# Side-chain edits in a minibinder against a DNA methyltransferase

The target was methylated-DNA–protein-cysteine methyltransferase from Eubacteriales.

Target sequence: MSSSVRKEVLLMGGKEIIKYSYREVLQGDYKWPIFVASTSQGLSMLKIGELEGLKEKLFSWVKRWVPEGEVLFECDRFHEDVYAQLEEYFAGKRQEFTLPLDDRGTDFQKRVWEELRKIPYGTTCSYGDIAEKIGNPKGPRAVGLANNRNPIAIITPCHRVVGKSGSLVGYASGLDHKERLLKLEGVNF

Starting binder sequence: QKRSIDLRLFMIKKLIRRLMRLLRRFMENIKNGSSPSELRRDIQEIIQVIKEIIEVIIKLYKEINQ

The two are predicted to dock like this:
Amino acid sequence: MSSSVRKEVLLMGGKEIIKYSYREVLQGDYKWPIFVASTSQGLSMLKIGELEGLKEKLFSWVKRWVPEGEVLFECDRFHEDVYAQLEEYFAGKRQEFTLPLDDRGTDFQKRVWEELRKIPYGTTCSYGDIAEKIGNPKGPRAVGLANNRNPIAIITPCHRVVGKSGSLVGYASGLDHKERLLKLEGVNF
Amino acid sequence: QKRSIDLRLFMIKKLIRRLMRLLRRFMENIKNGSSPSELRRDIQEIIQVIKEIIEVIIKLYKEINQ
Repeated sequence: MSSSVRKEVLLMGGKEIIKYSYREVLQGDYKWPIFVASTSQGLSMLKIGELEGLKEKLFSWVKRWVPEGEVLFECDRFHEDVYAQLEEYFAGKRQEFTLPLDDRGTDFQKRVWEELRKIPYGTTCSYGDIAEKIGNPKGPRAVGLANNRNPIAIITPCHRVVGKSGSLVGYASGLDHKERLLKLEGVNF
Repeated sequence: QKRSIDLRLFMIKKLIRRLMRLLRRFMENIKNGSSPSELRRDIQEIIQVIKEIIEVIIKLYKEINQ
């Protein structure tokens, strides 16, 4: 009985299973409202914000990428692992993540997100820097749009991309969260 | 506005399919003589999905009436 047979048994009639959960994760006295969603392949969505709006974003994502999938409100062992690593990160005890990812997007978006994951903890770079690293096929403005559409906050560190002079420019869950993440990582601005 | 209505309909479709699966499981567990605690958990899941369906329908109704 191979792992592929185990997958078939777990996929409930051959359909992809998408699980989501929502938890406040602590950083000292601050409560981070964290939304997590996964497929059998790994983490697909990690977002900061309000549950009802993020649930709608998940169903929009499912409709686009896994329209035949079944969506479950369930925190399984994989989700517990995600939350545990986030707890360590918010405590300043983790700088890198070891979670499998299933981030879906256009080829261009995935190229941007891969470069984002190479930005070291506690450092920043510009949209232009990322555009140059991927061969600048659509320019830095397009990189900014792809950065804003990052489905997996924190682990794909879109908060580490800043404006030309180091100024904070745009963040999907708000500039307050971007600033807090950068301060956690020891970035001065 | 049409994209929001389409999304609501997609959500309702998914939730109804989930409800049908839960109802089938509940009926099978009754047939097999499952414990009261197992049946209670089945009922709680069914109630939760029904609540979610109602919430989405209310949002759909409000959006259609704008």

All structures and binding effects described here were predicted by computation, and none is an experimental finding.

Step 1. The binder's first helix received lysine in place of Ser4, which had no stable target contact, and tyrosine in place of Arg8, which formed a salt bridge with target Glu56. Predicted binding improved, and this design became the baseline. Tyr8 hydrogen-bonded to Glu56 and packed against it while Lys4 stayed free, making the tyrosine the likelier contributor.

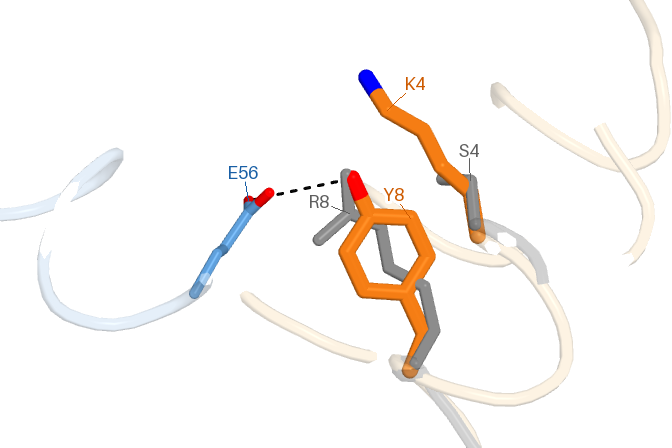
Tyrosine in place of Arg8 and lysine in place of Ser4, with target Glu56; old side chains are gray, new ones orange and target residues blue. Dashes in these pictures mark polar contacts in a single prediction; only those that persist from model to model count as bonds in the text.

Step 2. Tyrosine in place of Phe10 came with asparagine in place of binder Glu52, on the second helix. Phe10 had rested on target Phe59, Val62, Lys63 and Pro67, while the glutamate grazed target Tyr20 and Lys55. The calculation strongly disfavored the pair. No reliable pose emerged to explain why.

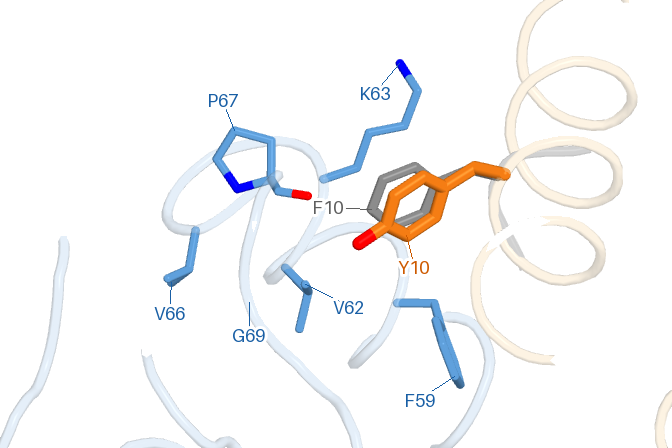
Tyrosine in place of Phe10, overlaid on the baseline pose near target Phe59 and Pro67.

Step 3. The binder took phenylalanine in place of Leu7, which lay against target Glu56, Phe59 and Ser60, and methionine in place of Lys14, which touched target Phe59 and hydrogen-bonded to the backbone of Pro67 and Gly69. Predicted binding was much weaker. Both new residues packed against the target, but methionine cannot donate hydrogen bonds to that loop, a loss that new backbone bonds from binder Arg17 may not have offset.

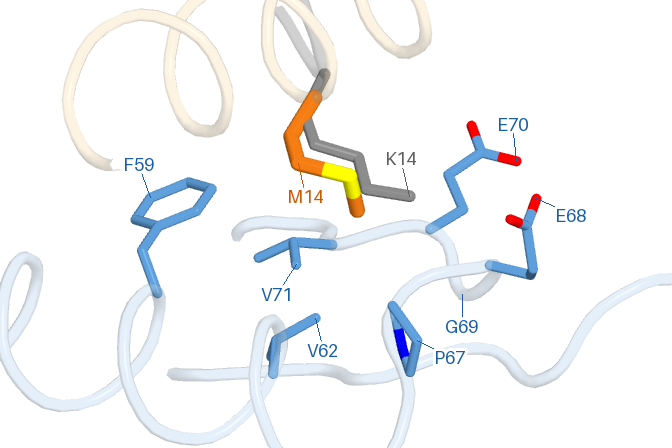
Methionine in place of Lys14, with target Phe59, Pro67 and Gly69.

Step 4. Two residues touching target Phe59 and Pro67 changed, with tyrosine in place of Phe10 and histidine in place of Lys14, alongside lysine in place of the noncontacting Glu45. Predicted binding was essentially unchanged, and the baseline stood. Tyr10 bonded to the target backbone at Pro67 and His14 at Val71, perhaps compensating for the bonds Lys14 had made.

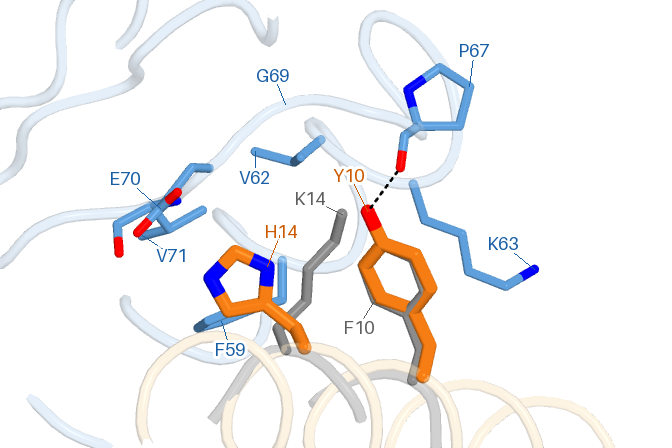
Histidine in place of Lys14 and tyrosine in place of Phe10, with target Pro67 and Val71.

Step 5. Tyrosine in place of Phe10 and lysine in place of Glu45 were repeated, now with tyrosine in place of Arg18, which had leaned on target Leu72. The design was predicted to bind more tightly, and all three edits entered the baseline. Tyr10 bonded to the backbone of target Pro67, and Tyr18 packed against target Leu72 and Phe73 while bonding to the latter's backbone. Lys45 only brushed Phe73. The tyrosines plausibly helped by combining nonpolar packing with polar anchoring.

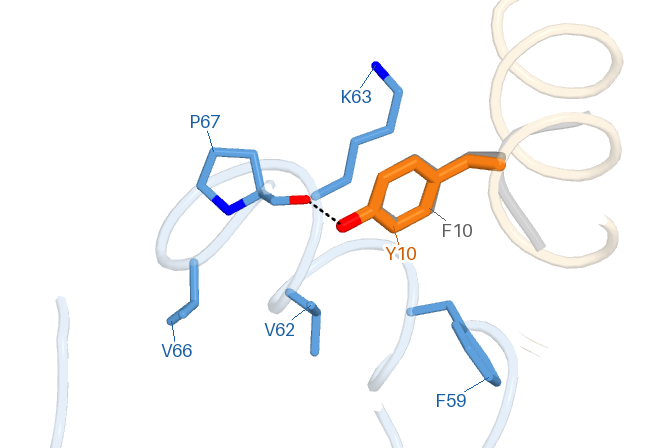
Tyrosine in place of Phe10, with target Val62, Lys63 and Pro67.

Step 6. Phenylalanine went in place of both Tyr10 and Tyr18, the partners of the target backbone, and leucine in place of binder Glu52, by now salt-bridged to target Lys55. Predicted binding fell sharply. The binder could not be placed with confidence, possibly because each edit removed a polar anchor.

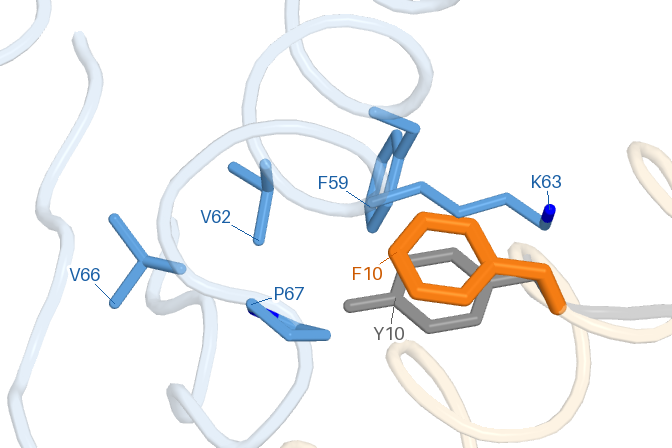
Phenylalanine in place of Tyr10, overlaid on the baseline pose near target Pro67.

Step 7. Methionine in place of Tyr18, which touched target Leu72 and Phe73, accompanied glutamine in place of binder Glu52, the partner of target Lys55. This variant was predicted to bind far more weakly. Met18 reached target Val71 and Leu72 but not Phe73, and Gln52 traded the salt bridge for a hydrogen bond to target Tyr20. Either loss could have mattered.

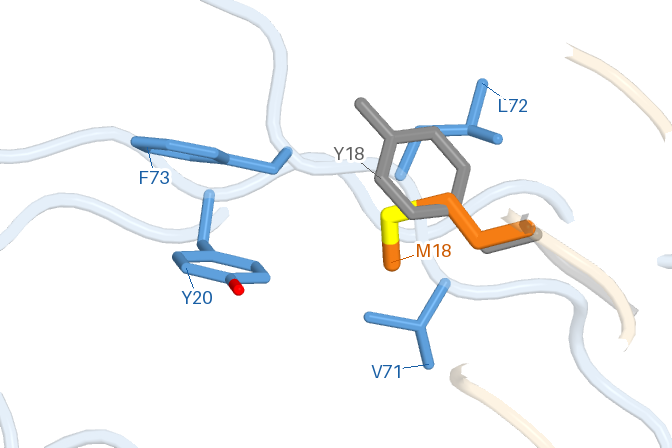
Methionine in place of Tyr18, with target Val71, Leu72 and Phe73.

Step 8. The edits were leucine in place of Tyr10, leucine in place of Arg21 and isoleucine in place of binder Glu52. The old residues had bonded to target Pro67, Glu70 and Lys55, respectively. The calculation heavily disfavored the set. No dependable pose was found, although aliphatic side chains could not have supplied those polar interactions.

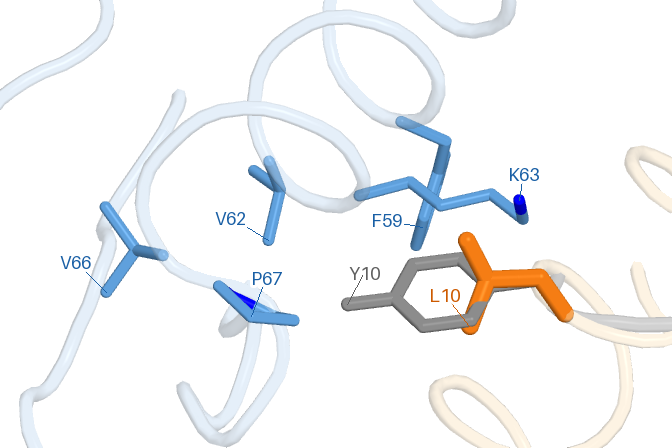
Leucine in place of Tyr10, overlaid on the baseline pose near target Val62 and Pro67.

Step 9. Asparagine in place of Tyr8, then only skimming target Glu56, was combined with glycine in place of Leu15, which touched target Phe59, and threonine in place of the binder's salt-bridging Glu52. Predicted binding was greatly reduced. The pose was uncertain, but glycine may have both removed packing and loosened the helix.

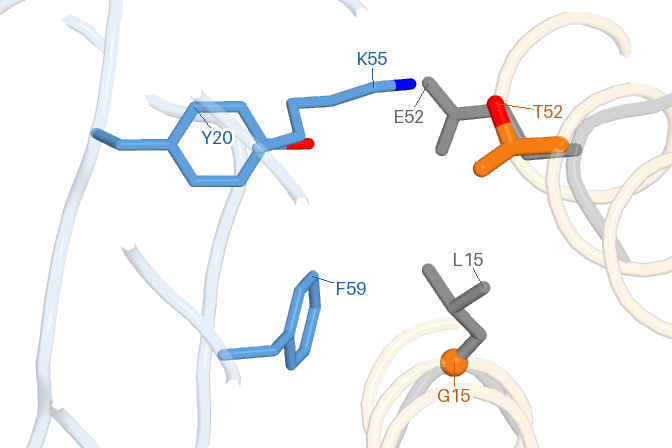
Threonine in place of Glu52 and glycine in place of Leu15, overlaid on the baseline pose near target Lys55 and Phe59.

Step 10. Lysine went in place of Leu7, which sat against target Phe59 and Ser60, and serine in place of binder Glu52, paired with target Lys55. Much weaker binding was predicted. Without a trustworthy pose, the added charge beside an aromatic ring and the missing salt bridge remained only candidate explanations.

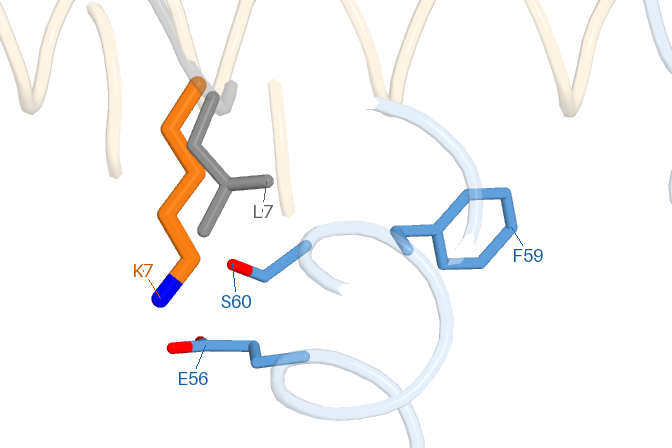
Lysine in place of Leu7, overlaid on the baseline pose near target Phe59 and Ser60.

Step 11. The binder received threonine in place of Leu15 and lysine in place of both Tyr18 and Glu52, whose target partners included Phe59, Phe73 and Lys55, respectively. Predicted binding dropped steeply. No clear pose resulted; reduced packing and repulsion from Lys55 were both plausible causes.

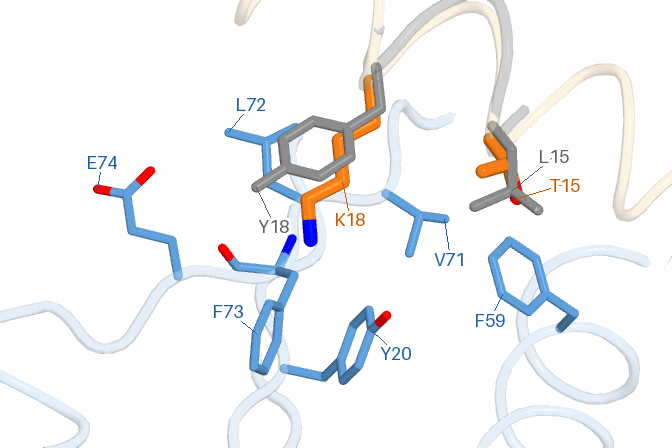
Lysine in place of Tyr18 and threonine in place of Leu15, overlaid on the baseline pose near target Phe59 and Phe73.

Step 12. Glutamate in place of Asp6, which grazed target Lys63, came with phenylalanine in place of Leu15, on target Phe59, and aspartate in place of Arg17, which paired with target Glu70 but lay near target Lys15. Predicted binding was stronger, and this became the baseline. Phe15 packed against Phe59, as binder Tyr10 now did too; Glu6 still grazed Lys63, and Asp17 made no lasting contact. Aromatic packing and relief of charge repulsion may have outweighed the lost salt bridge.

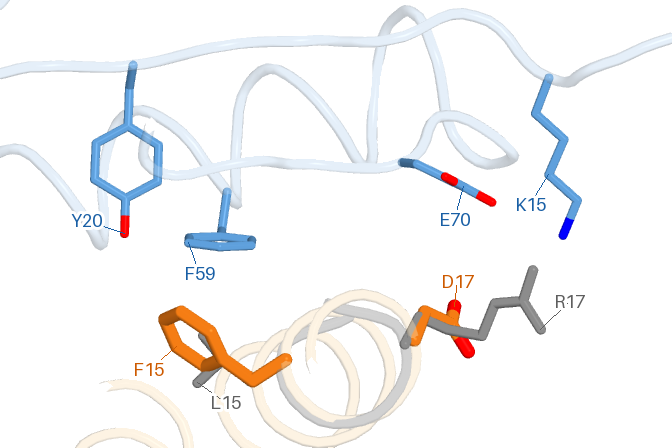
Phenylalanine in place of Leu15 and aspartate in place of Arg17, with target Lys15, Phe59 and Glu70.

Step 13. The edits put leucine in place of the loop-bonding Lys14, glutamine in place of Arg21, which touched target Glu70 and Leu72, and glutamate in place of Gln48, which touched target Phe73. The calculation strongly disfavored them. Leu14 kept only target Phe59, Gln21 hydrogen-bonded to Glu70, and both Glu48 and binder Tyr18 lost Phe73, suggesting a looser hold along the loop and strand.

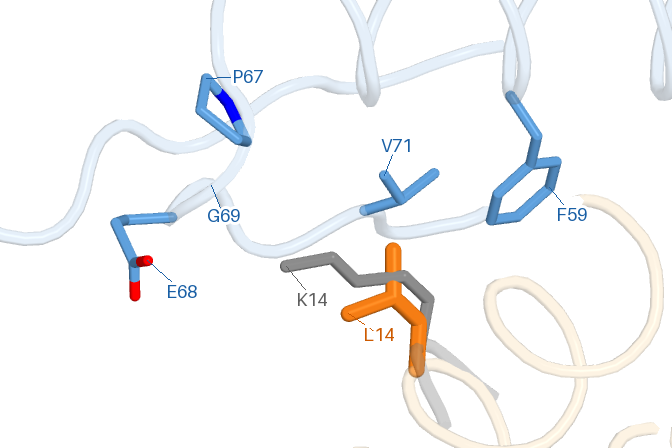
Leucine in place of Lys14, with target Phe59, Pro67 and Gly69.

Step 14. Histidine in place of Lys14, the partner of target Pro67 and Gly69, returned with isoleucine in place of the noncontacting Asp17. Predicted binding was far weaker. His14 again bonded to target Val71 and Ile17 stayed free, but binder Tyr18 lost target Phe73. Histidine may have disturbed this anchor, which did not exist when it was tolerated in step 4.

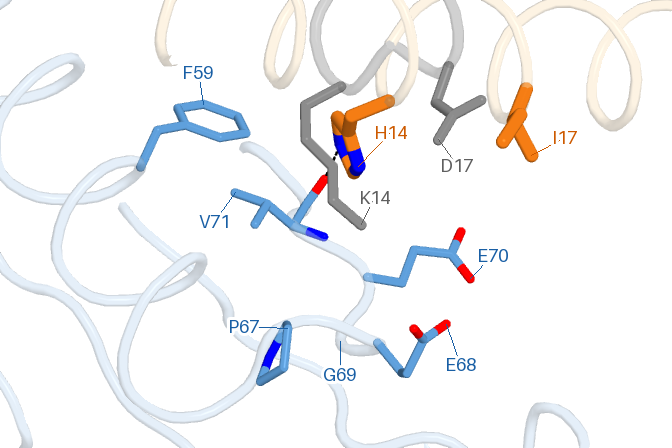
Histidine in place of Lys14 and isoleucine in place of Asp17, with target Phe59 and Val71.

Step 15. Valine went in place of binder Glu52 and serine in place of Glu55. Both glutamates lay near the target's own Glu52, and the first also paired with target Lys55. The variant was predicted to bind more weakly. Val52 scarcely reached Lys55 and Ser55 had no stable partner, so the salt bridge was perhaps worth more than the repulsion removed.

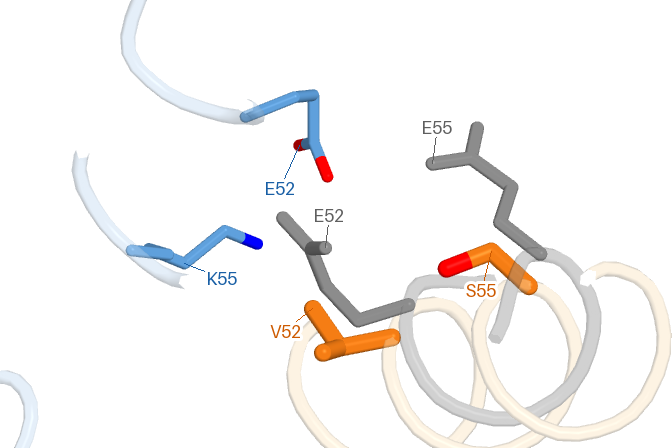
Valine in place of binder Glu52 and serine in place of Glu55, with target Glu52 and Lys55.

Step 16. Glycine in place of Glu6, which brushed target Lys63, joined glutamate in place of Leu7, on target Phe59 and Ser60, and aspartate in place of the binder's salt-bridging Glu52. Predicted binding was greatly reduced. Asp52 kept its bridge, but Glu7 only hydrogen-bonded to Ser60, and binder Tyr10 also left Phe59. Lost packing probably contributed, as may a broken salt bridge between binder Lys59 and target Glu52.

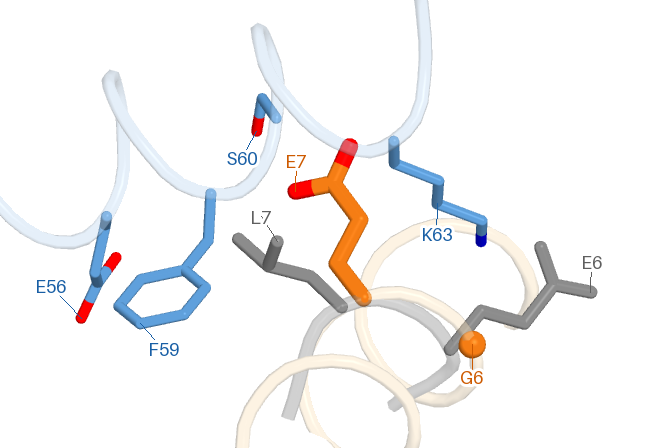
Glutamate in place of Leu7 and glycine in place of Glu6, with target Phe59, Ser60 and Lys63.

Step 17. Tyrosine in place of Arg21, which engaged target Glu70 and Leu72, came with glutamate in place of the noncontacting Ile58. Predicted binding was reduced. Tyr21 packed instead against target Glu8, Leu11 and Met12, while binder Asp17 now lay near Glu70, so repulsion may have replaced attraction there.

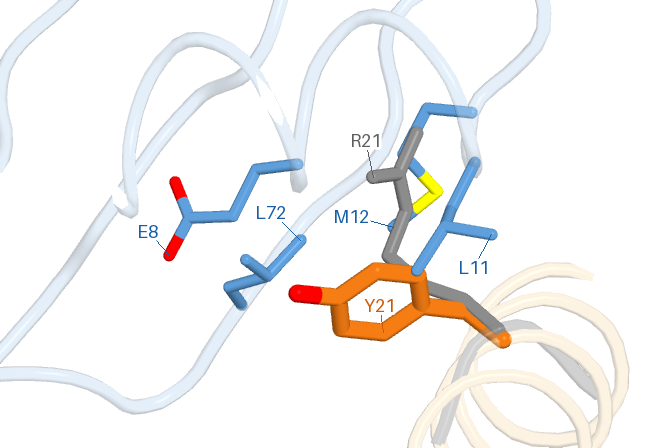
Tyrosine in place of Arg21, with the old binder overlaid on the new pose near target Glu8, Leu11, Met12 and Leu72.

Step 18. Phenylalanine went in place of both Tyr10, bonded to target Pro67, and Met11, which lay on target Glu56 and Phe59, with leucine in place of the binder's salt-bridging Glu52. The calculation disfavored this by a wide margin. No reliable pose was available to distinguish lost polar bonds from crowding around Phe59.

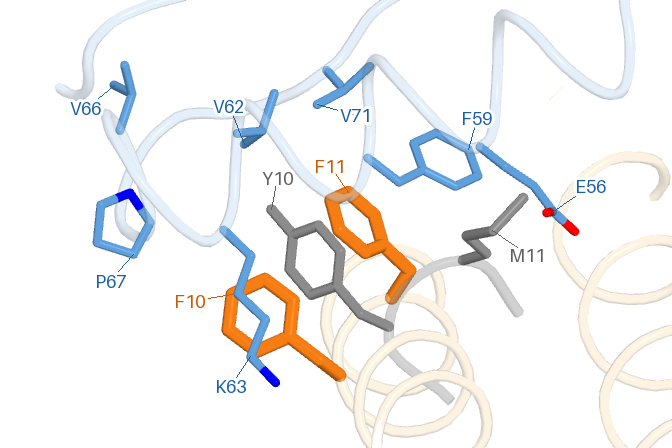
Phenylalanine in place of Tyr10 and Met11, overlaid on the baseline pose near target Glu56, Phe59 and Pro67.

The best design came from step 12, carried the edits of steps 1 and 5 as well, and was predicted to bind far more tightly than the start, with a confidently modelled interface.

Final binder sequence: QKRKIELYLYMIKKFIDYLMRLLRRFMENIKNGSSPSELRRDIQKIIQVIKEIIEVIIKLYKEINQ

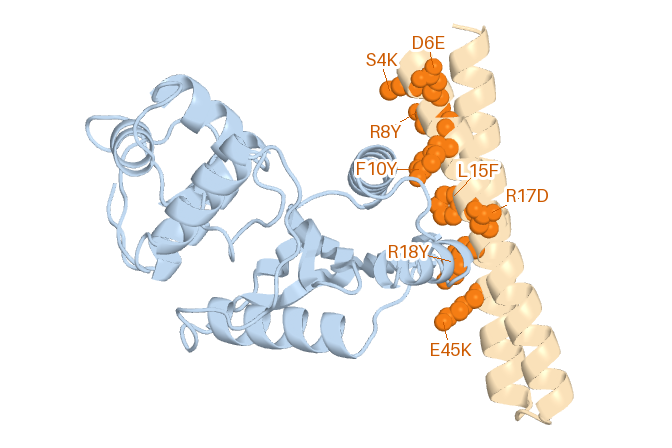
The final complex, with the target pale blue, the binder pale orange and side chains that differ from the start as orange spheres.

The predictions favored a first helix that surrounded target Phe59 with nonpolar and aromatic side chains: Leu7, Tyr10, Met11 and Phe15, with Tyr8 on nearby target Glu56. They also favored hydrogen bonds to the target backbone, from Tyr10 and Lys14 to the Pro67–Gly69 loop and from Tyr18 to Phe73, against which binder Gln48 also packed. Complementary charges completed the site, pairing binder Arg21 with target Glu70, binder Glu52 with target Lys55, and binder Lys59 with target Glu52 and Glu56.

The calculation disfavored variants with a charge at binder position 7, a nonpolar residue at 14, glycine in the first helix, or replacements for Tyr10, Tyr18 or Arg21. Every variant that altered binder Glu52 was also disfavored. Because edits always came in groups, each of these preferences remains an inference.